# Single substitutions in a nanobody against a NifU family protein

The target was a NifU family protein from Actinomycetota, or possibly one domain of it: MLDEATIVLALDEVRSLVQADGGDMELVGLDADSVRLRLVLEGASCEECVMPRDFLEQIALDVLKRNVPGVAAVSIDDPREHPGYVPSEH

The starting design was a nanobody (VHH): QVQLQESGGGLVQPGGSLRLSCAASGFTDDNALMSWVRQAPGEGREWVSSIFWIDGNTYYADSVKGRFTIARDNVKNTLYLLMDSLKSDDTAVYYCARLDLDVSERSWGQGTQVTVSS

A model of the two together, with the target as the first chain:
């Protein structure tokens, strides 16, 4: 069973992966061994400069596993992959 | 100021190999993620491979797994990309990037051209 407080602390390192480009990452939910995240792009100066979802998921899984050994999967809701996505002007 | 300088690009036949280098300087903090990112003409950026500088954990795009190897030399502050079994789809400018994880700042090199031509 995953402990939310521990996951939130470990997410600081995951968030730093996208904050250089003005993005962020939010915790959406926890399952037994899975962490669900959402990529936030409203603040990004270049949404295309942010790593793609599959790459972010690989790295985030390893970061979280280092801090919380019970994590077995990470899924990221990436708005760039939603139908009708239009890059922000800012 | 962080400086990243790529080298090792060139013209190679399909099935060939190249080793790219990225000499890094201008920083004192090793808490970084370093990456190779490529861009073909008329296309967006494609993240190829990354490595955490401190612990050496590596990550690869599916398109290059089993063919490319990212490596680091902590003494020379140099990042490498060993490319084997090159294909025409690998033709691109390859950029070295460094993300400082403590301040969330990214630096880019100027790129090195890799051309795989039959």
């Amino acid at each position: 069973m995953l402990d939310e407080a521990t996951i939130v602390l470990a997410l600081d390192e995951v968030r730093s992966l996208v904050q250089a480009d003005g993005g962020d990452m939010e915790l959406v939910g926890l399952d037994a061994d899975s962490v669900r995240l959402r990529l936030v792009l409203e603040g990004a100066s270049c949404e295309e400069c942010v790593m793609p979802r599959d790459f972010l998921e690989q790295i985030a899984l390893d970061v979280l596993k280092r801090n919380v050994p019970g994590v077995a999967a990470v899924s990221i809701d990436d708005p760039r992959e939603h139908p009708g996505y239009v890059p922000s002007e800012h | 100021q962080v400086q990243l300088q790529e080298s090792g690009g060139g013209l190679v036949q399909p099935g060939g190999s190249l080793r790219l280098s990225c000499a890094a300087s201008g920083f004192t903090d090793d808490n970084a993620l370093m990456s190779w990112v490529r861009q073909a003409p008329g296309e967006g950026r494609e993240w190829v491979s990354s490595i955490f500088w401190i612990d050496g954990n590596t990550y690869y795009a599916d398109s290059v797994k089993g063919r490319f190897t990212i490596a680091r030399d902590n003494v020379k502050n140099t990042l490498y990309l060993l490319m084997d079994s090159l294909k025409s789809d690998d033709t691109a400018v390859y950029y070295c990037a460094r993300l400082d994880l403590d301040v969330s700042e990214r630096s880019w090199g100027q790129g090195t051209q890799v051309t795989v031509s039959s």

The modelled site combined two helical stretches of the target, one carrying Leu17 and Asp21 and the other Phe55, Gln58, Ile59, Asp62, Val63 and Arg66, with the segment from Cys49 to Pro52. The nanobody's CDR3 met the first stretch and its CDR2 the second, while framework Trp47 lay against Cys49, Met51, Pro52 and Phe55. Residues are numbered sequentially along each chain, without an antibody scheme.

All structures and binding outcomes described here were computed, not measured. Each variant was made from, and compared with, the best design so far, called the working design.

## Leucine 99 to tryptophan

Changing leucine 99 to tryptophan in CDR3 left predicted affinity about the same. The indole kept leucine's contact with target Leu17, hydrogen-bonded to its backbone and reached Met51. Other binder residues gained contacts too, but binder Tyr60 lost a backbone hydrogen bond to target Gln58, perhaps offsetting the gains. Leucine was retained.

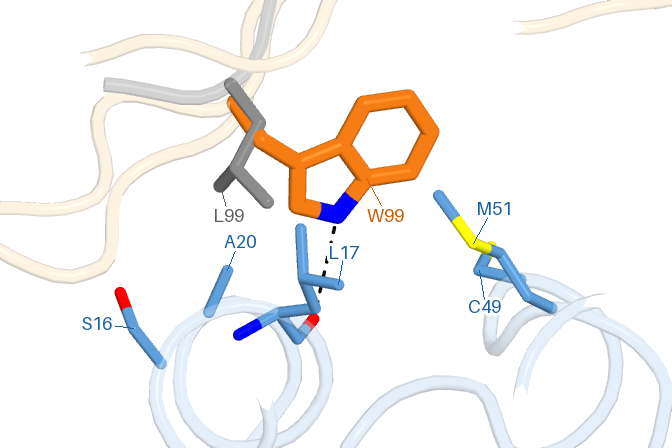
Leucine 99 (gray) to tryptophan (orange), with target Ser16, Leu17 and Met51 in blue. Each close-up shows one of several predicted models, with close polar atoms joined by dashes; some don't hold up in repeat predictions, and the text doesn't count them.

## Phenylalanine 52 to tyrosine

In CDR2, phenylalanine 52 to tyrosine gave a comparable predicted binder and was not adopted. Phenylalanine had rested against target Ile59 and Val63. Tyrosine kept Ile59 and exchanged the Val63 contact for a hydrogen bond to target Glu13, apparently an even trade.

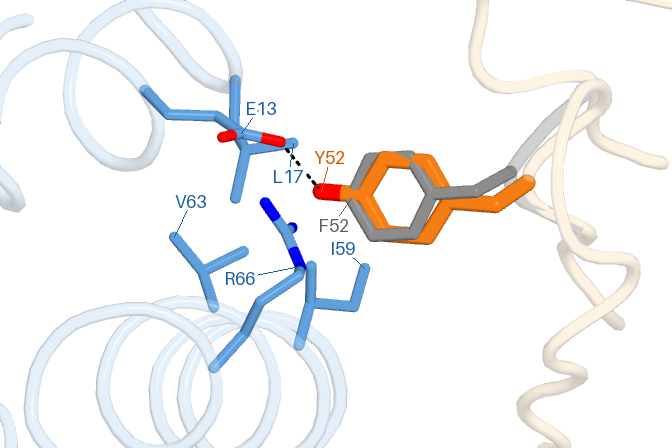
Phenylalanine 52 to tyrosine, with target Glu13, Ile59 and Val63.

## Leucine 33 to aspartate

Predicted affinity was far lower with leucine 33 to aspartate in CDR1, and the variant was discarded. Leucine had only grazed target Leu17, Met51 and Ile59, while the variant could not be placed reliably on the target. Burying a carboxylate among these nonpolar residues would probably strip away its water without supplying a partner.

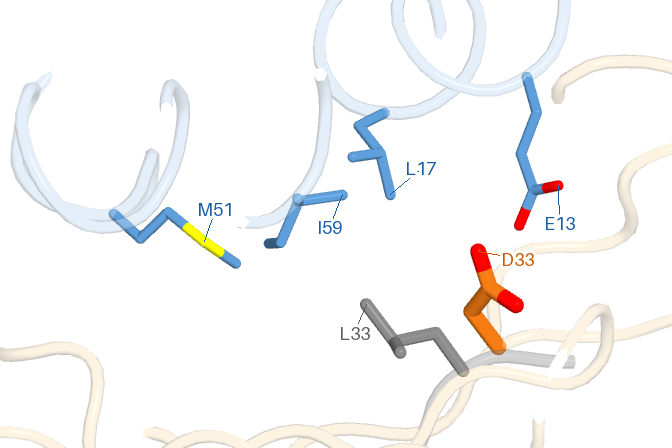
Leucine 33 to aspartate, with target Glu13, Leu17, Met51 and Ile59.

## Leucine 33 to isoleucine

Leucine 33 to isoleucine produced a better predicted binder, which became the working design. Isoleucine, branched closer to the backbone, turned glancing contacts with target Met51 and Ile59 into packing. Binder Phe52 also reached target Arg66, and binder Leu101 settled against target Ser16 and Leu17, although the backbone hydrogen bond from binder Tyr60 was lost. Since the two side chains are isomers, shape is the likely explanation.

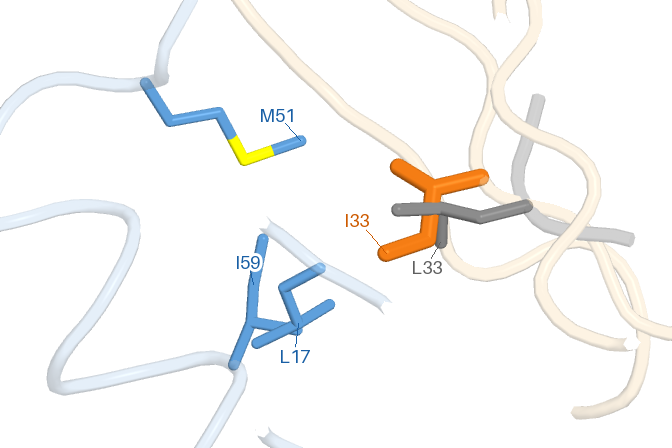
Leucine 33 to isoleucine, with target Leu17, Met51 and Ile59.

## Phenylalanine 52 to tryptophan

Phenylalanine 52 to tryptophan made no appreciable difference to predicted affinity and was set aside. The larger ring still met target Ile59 and Val63 but no longer Arg66. Hydrogen bonds from binder Asn57 to target Asp62 and from binder Leu101 to target Ser16 also disappeared, without evident cost.

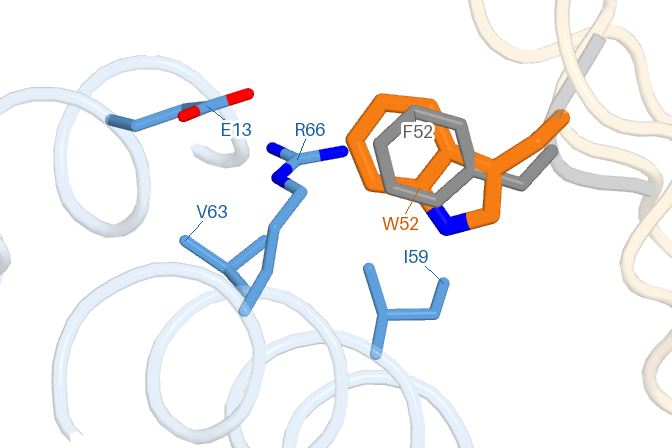
Phenylalanine 52 to tryptophan, with target Ile59, Val63 and Arg66.

## Serine 104 to glycine

With serine 104 to glycine in CDR3, the complex was predicted to be about as stable as before, and serine stayed. Serine had lain against target Gln19 and Ala20, whereas glycine scarcely reached Ala20. This side chain therefore seemed to contribute little.

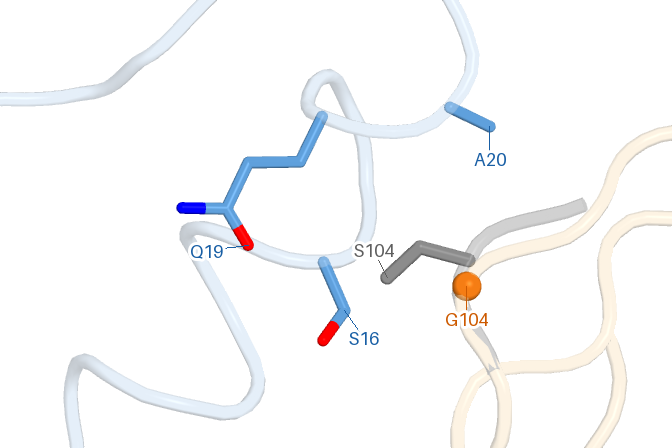
Serine 104 to glycine, with target Ser16, Gln19 and Ala20.

## Arginine 106 to lysine

The CDR3 substitution arginine 106 to lysine was predicted to stabilize the complex and joined Ile33 in the working design. Both residues formed a salt bridge with target Asp21 and a hydrogen bond to the backbone of Cys49. The difference lay at binder Trp47, which gained packing against target Cys49 and Val50. Lysine's smaller charged group may have allowed a closer fit.

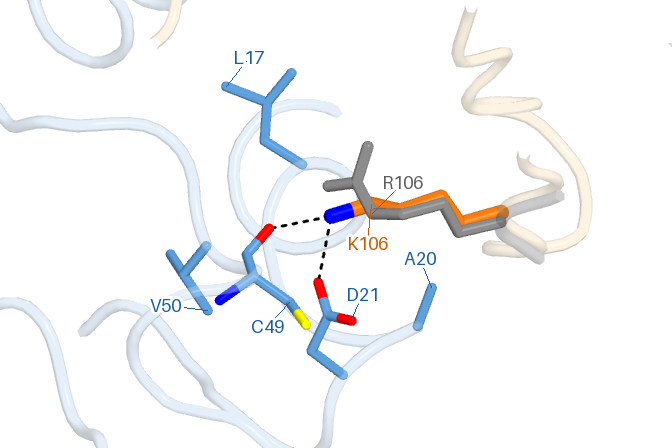
Arginine 106 to lysine, with target Asp21, Cys49 and Val50.

## Lysine 106 to phenylalanine

Lysine 106 to phenylalanine gave a far poorer predicted binder, so lysine remained. No dependable binding geometry emerged. A phenyl ring can neither pair with target Asp21 nor donate a hydrogen bond to the Cys49 backbone, which suggests that these polar interactions mattered greatly.

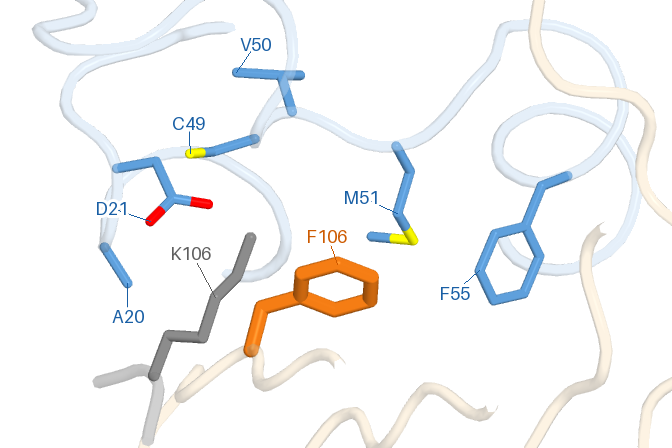
Lysine 106 to phenylalanine, with target Asp21, Cys49 and Met51.

## Leucine 101 to phenylalanine

Changing leucine 101 to phenylalanine in CDR3 lowered predicted affinity, and the substitution was dropped. The ring kept leucine's packing against target Glu13, Ser16 and Leu17, but the backbone hydrogen bond to Ser16 was lost. Binder Ser104 also lost its hydrogen bond to that serine, and binder Trp47 its contact with target Cys49. In this design, the ring may have displaced the loop.

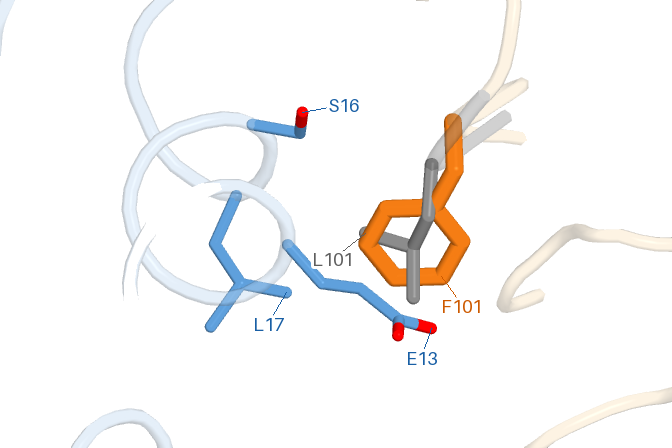
Leucine 101 to phenylalanine, with target Glu13, Ser16 and Leu17.

## Tyrosine 59 to arginine

Tyrosine 59 to arginine in CDR2 was predicted to destabilize the complex severely and was rejected. Tyrosine had spanned target Phe55, Gln58, Ile59 and Asp62, hydrogen-bonding to the last. Despite its charge, arginine did not pair with that aspartate, instead touching only Phe55 and Gln58 and hydrogen-bonding to the glutamine. Binder Leu101 also lost its packing against target Ser16 and Leu17, suggesting a disturbance across the interface.

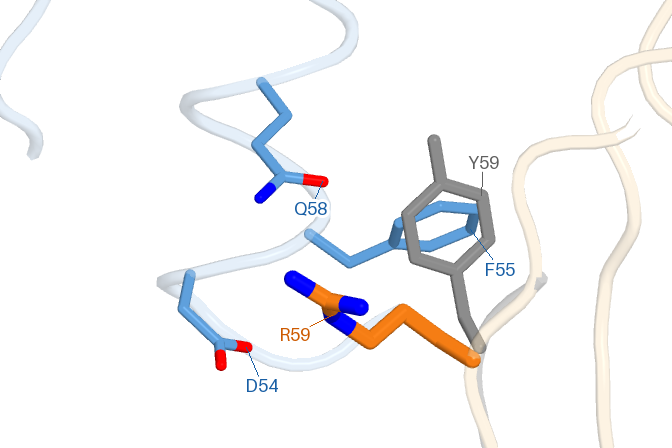
Tyrosine 59 to arginine, with the old binder laid onto the new pose beside target Asp54, Phe55 and Gln58.

## Leucine 101 to arginine

Predicted affinity fell steeply with leucine 101 to arginine, leaving the working design unchanged. The variant's position on the target was uncertain. Leucine had covered target Leu17 and its helical neighbours, and a charged side chain probably suited that surface poorly, even with target Glu13 nearby.

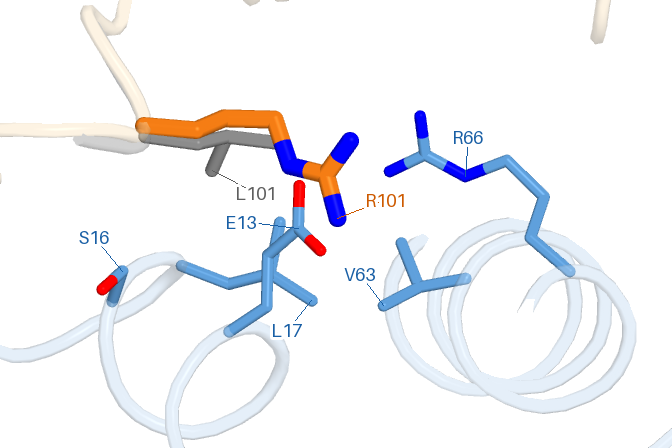
Leucine 101 to arginine, with the variant laid onto the earlier design's pose beside target Glu13, Ser16, Leu17 and Arg66.

## Phenylalanine 52 to leucine

Predicted affinity was higher with phenylalanine 52 to leucine, which was carried forward alongside Ile33 and Lys106. Leucine kept the contact with target Val63 and gave up that with Arg66, which now hydrogen-bonded to binder Asn31. Binder Ser104 also gained packing against target Ser16. Removing the ring may have freed the arginine for a polar partner.

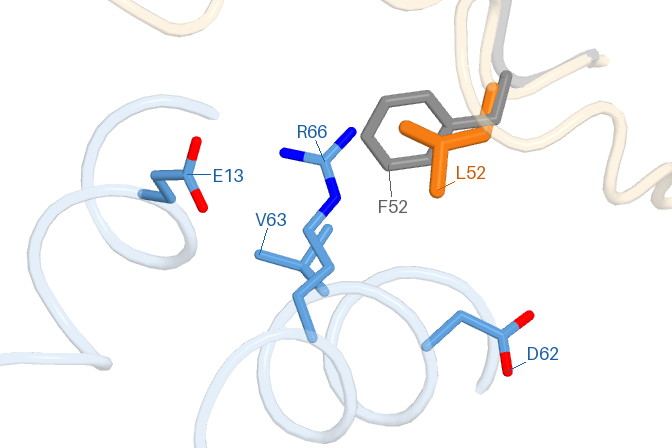
Phenylalanine 52 to leucine, with target Asp62, Val63 and Arg66.

## Tyrosine 59 to leucine

The variant carrying tyrosine 59 to leucine was a much poorer predicted binder and went no further. It yielded no trustworthy model of the complex. Although hydrophobic, leucine lacks tyrosine's reach and hydroxyl, and presumably could not both cover target Phe55 and engage target Asp62.

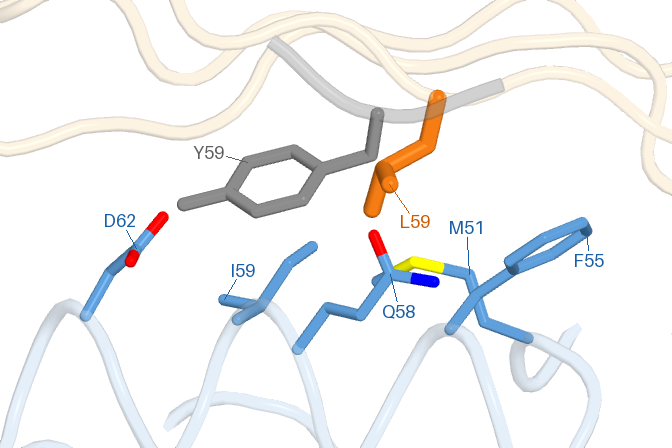
Tyrosine 59 to leucine, with target Phe55, Gln58, Ile59 and Asp62.

## Leucine 101 to phenylalanine in the Leu52 background

Repeated with binder Leu52 present, leucine 101 to phenylalanine left predicted affinity essentially unchanged and was not kept. This time the backbone hydrogen bond to target Ser16 survived. The ring held on to Leu17 and traded packing on Ser16 for target Glu13 and Val63. The two backgrounds differed only at position 52, so the smaller residue there may have made room.

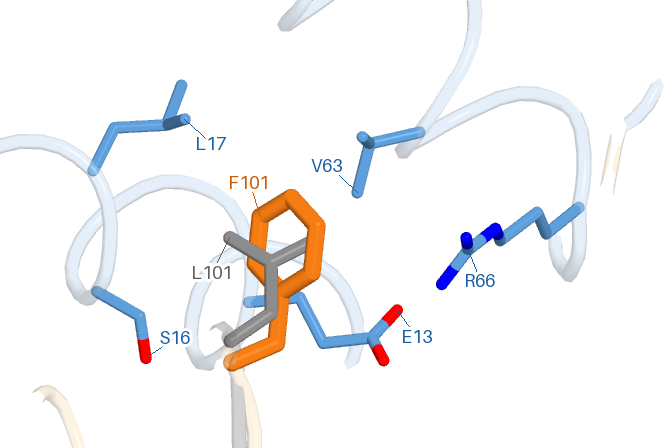
Leucine 101 to phenylalanine, with target Glu13, Ser16, Leu17 and Val63.

## Tyrosine 59 to phenylalanine

Tyrosine 59 to phenylalanine sharply lowered predicted affinity, so tyrosine was retained. The ring touched the same target residues but could not hydrogen-bond to target Asp62. Target Arg66 lost its links to binder Asn31 and Asp55, and the latter now lay near the like-charged target Asp62. Binder Leu52 also slipped off target Val63. Only a hydroxyl had been removed, which suggests that it helped hold CDR2 in register.

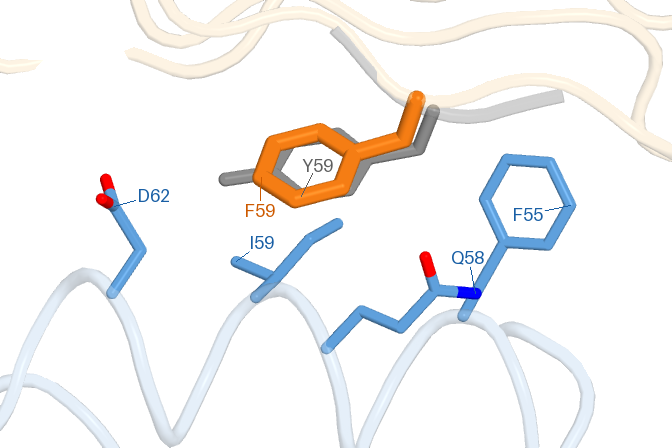
Tyrosine 59 to phenylalanine, with target Phe55, Gln58, Ile59 and Asp62.

## Leucine 101 to glutamate

Leucine 101 to glutamate was predicted to destabilize the complex greatly and was discarded. No bound arrangement could be assigned with confidence. Glutamate would bring a charge onto target Leu17, close to the acidic Glu13. As arginine had also fared badly, the loss of leucine's nonpolar surface is the simplest shared explanation.

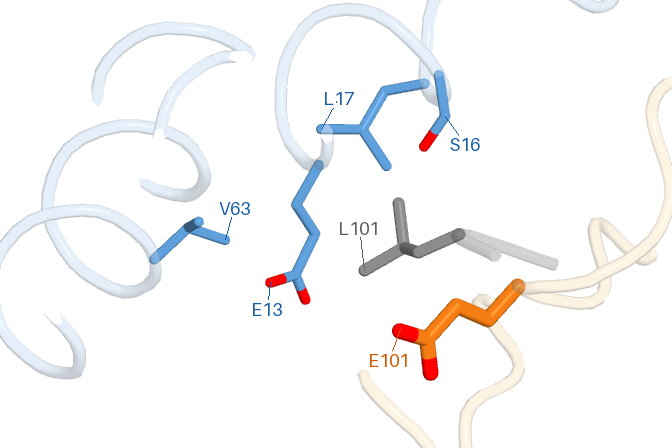
Leucine 101 to glutamate, with target Glu13, Ser16, Leu17 and Val63.

## Leucine 99 to tyrosine

Leucine 99 to tyrosine gave neither a better nor a poorer predicted binder, and the working design stood. Tyrosine kept the contact with target Leu17 and added Met51, while binder Ile33 shifted from that methionine to Leu17. Packing seemed to be redistributed more than improved.

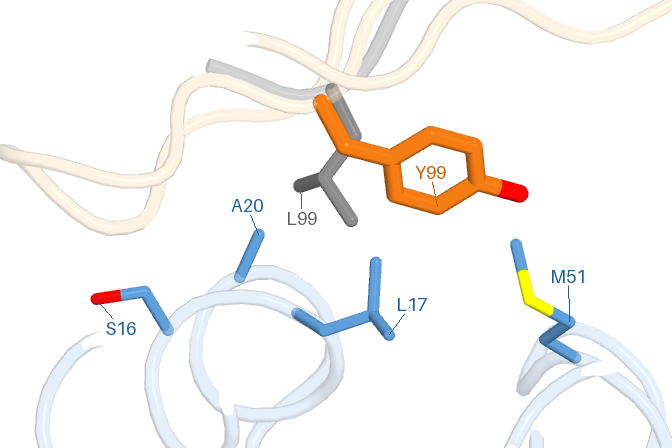
Leucine 99 to tyrosine, with target Leu17, Ala20 and Met51.

## Aspartate 55 to asparagine

In CDR2, aspartate 55 to asparagine resulted in lower predicted affinity and was not adopted. Aspartate had formed a salt bridge with target Arg66, whereas the neutral amide found no lasting partner on the target. Binder Leu52 also lost its contact with target Val63. With size nearly unchanged, the missing charge was the probable cause.

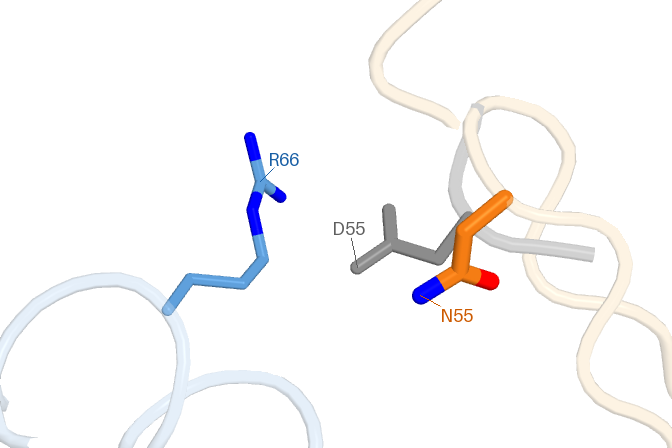
Aspartate 55 to asparagine, with target Arg66.

## The final design and the target's preferences

The best design combined leucine 33 to isoleucine, phenylalanine 52 to leucine and arginine 106 to lysine. It was a far better predicted binder than the start, with a confidently modelled interface.

Its sequence was: QVQLQESGGGLVQPGGSLRLSCAASGFTDDNAIMSWVRQAPGEGREWVSSILWIDGNTYYADSVKGRFTIARDNVKNTLYLLMDSLKSDDTAVYYCARLDLDVSEKSWGQGTQVTVSS

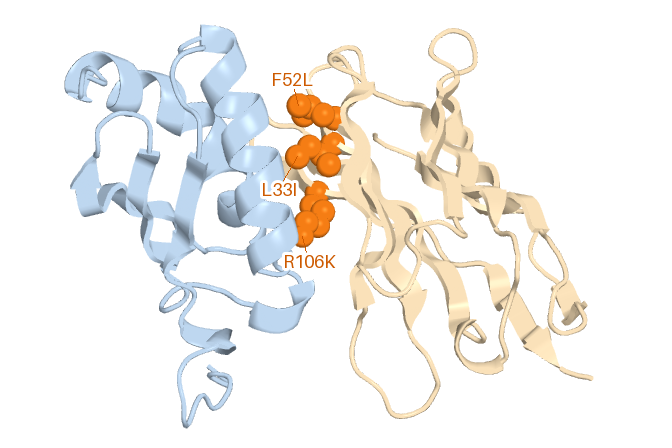
The final complex, with the target pale blue, the binder pale orange and the side chains that differ from the start as orange spheres.

The predictions favored a hydrophobic centre with specific polar anchors. Binder position 59 called for tyrosine, its ring against target Phe55, Gln58 and Ile59 and its hydroxyl available to target Asp62. Position 106 needed a positive charge facing target Asp21, preferably lysine, and position 55 did better with a negative charge facing target Arg66. Binder Trp47 covered the target's Cys49 to Pro52 segment and Phe55, but was never varied.

For the nonpolar contacts, the predictions favored medium-sized aliphatic side chains: isoleucine at 33 against target Met51 and Ile59, leucine at 52 against Val63, and leucine at 101 against Ser16 and Leu17. Aromatic bulk at 52, 99 or 101 offered no advantage, and position 104 tolerated glycine. The predictions weighed most heavily against introducing aspartate at 33 or either charge at 101, exchanging the cation at 106 for a nonpolar ring, and replacing Tyr59, even with phenylalanine.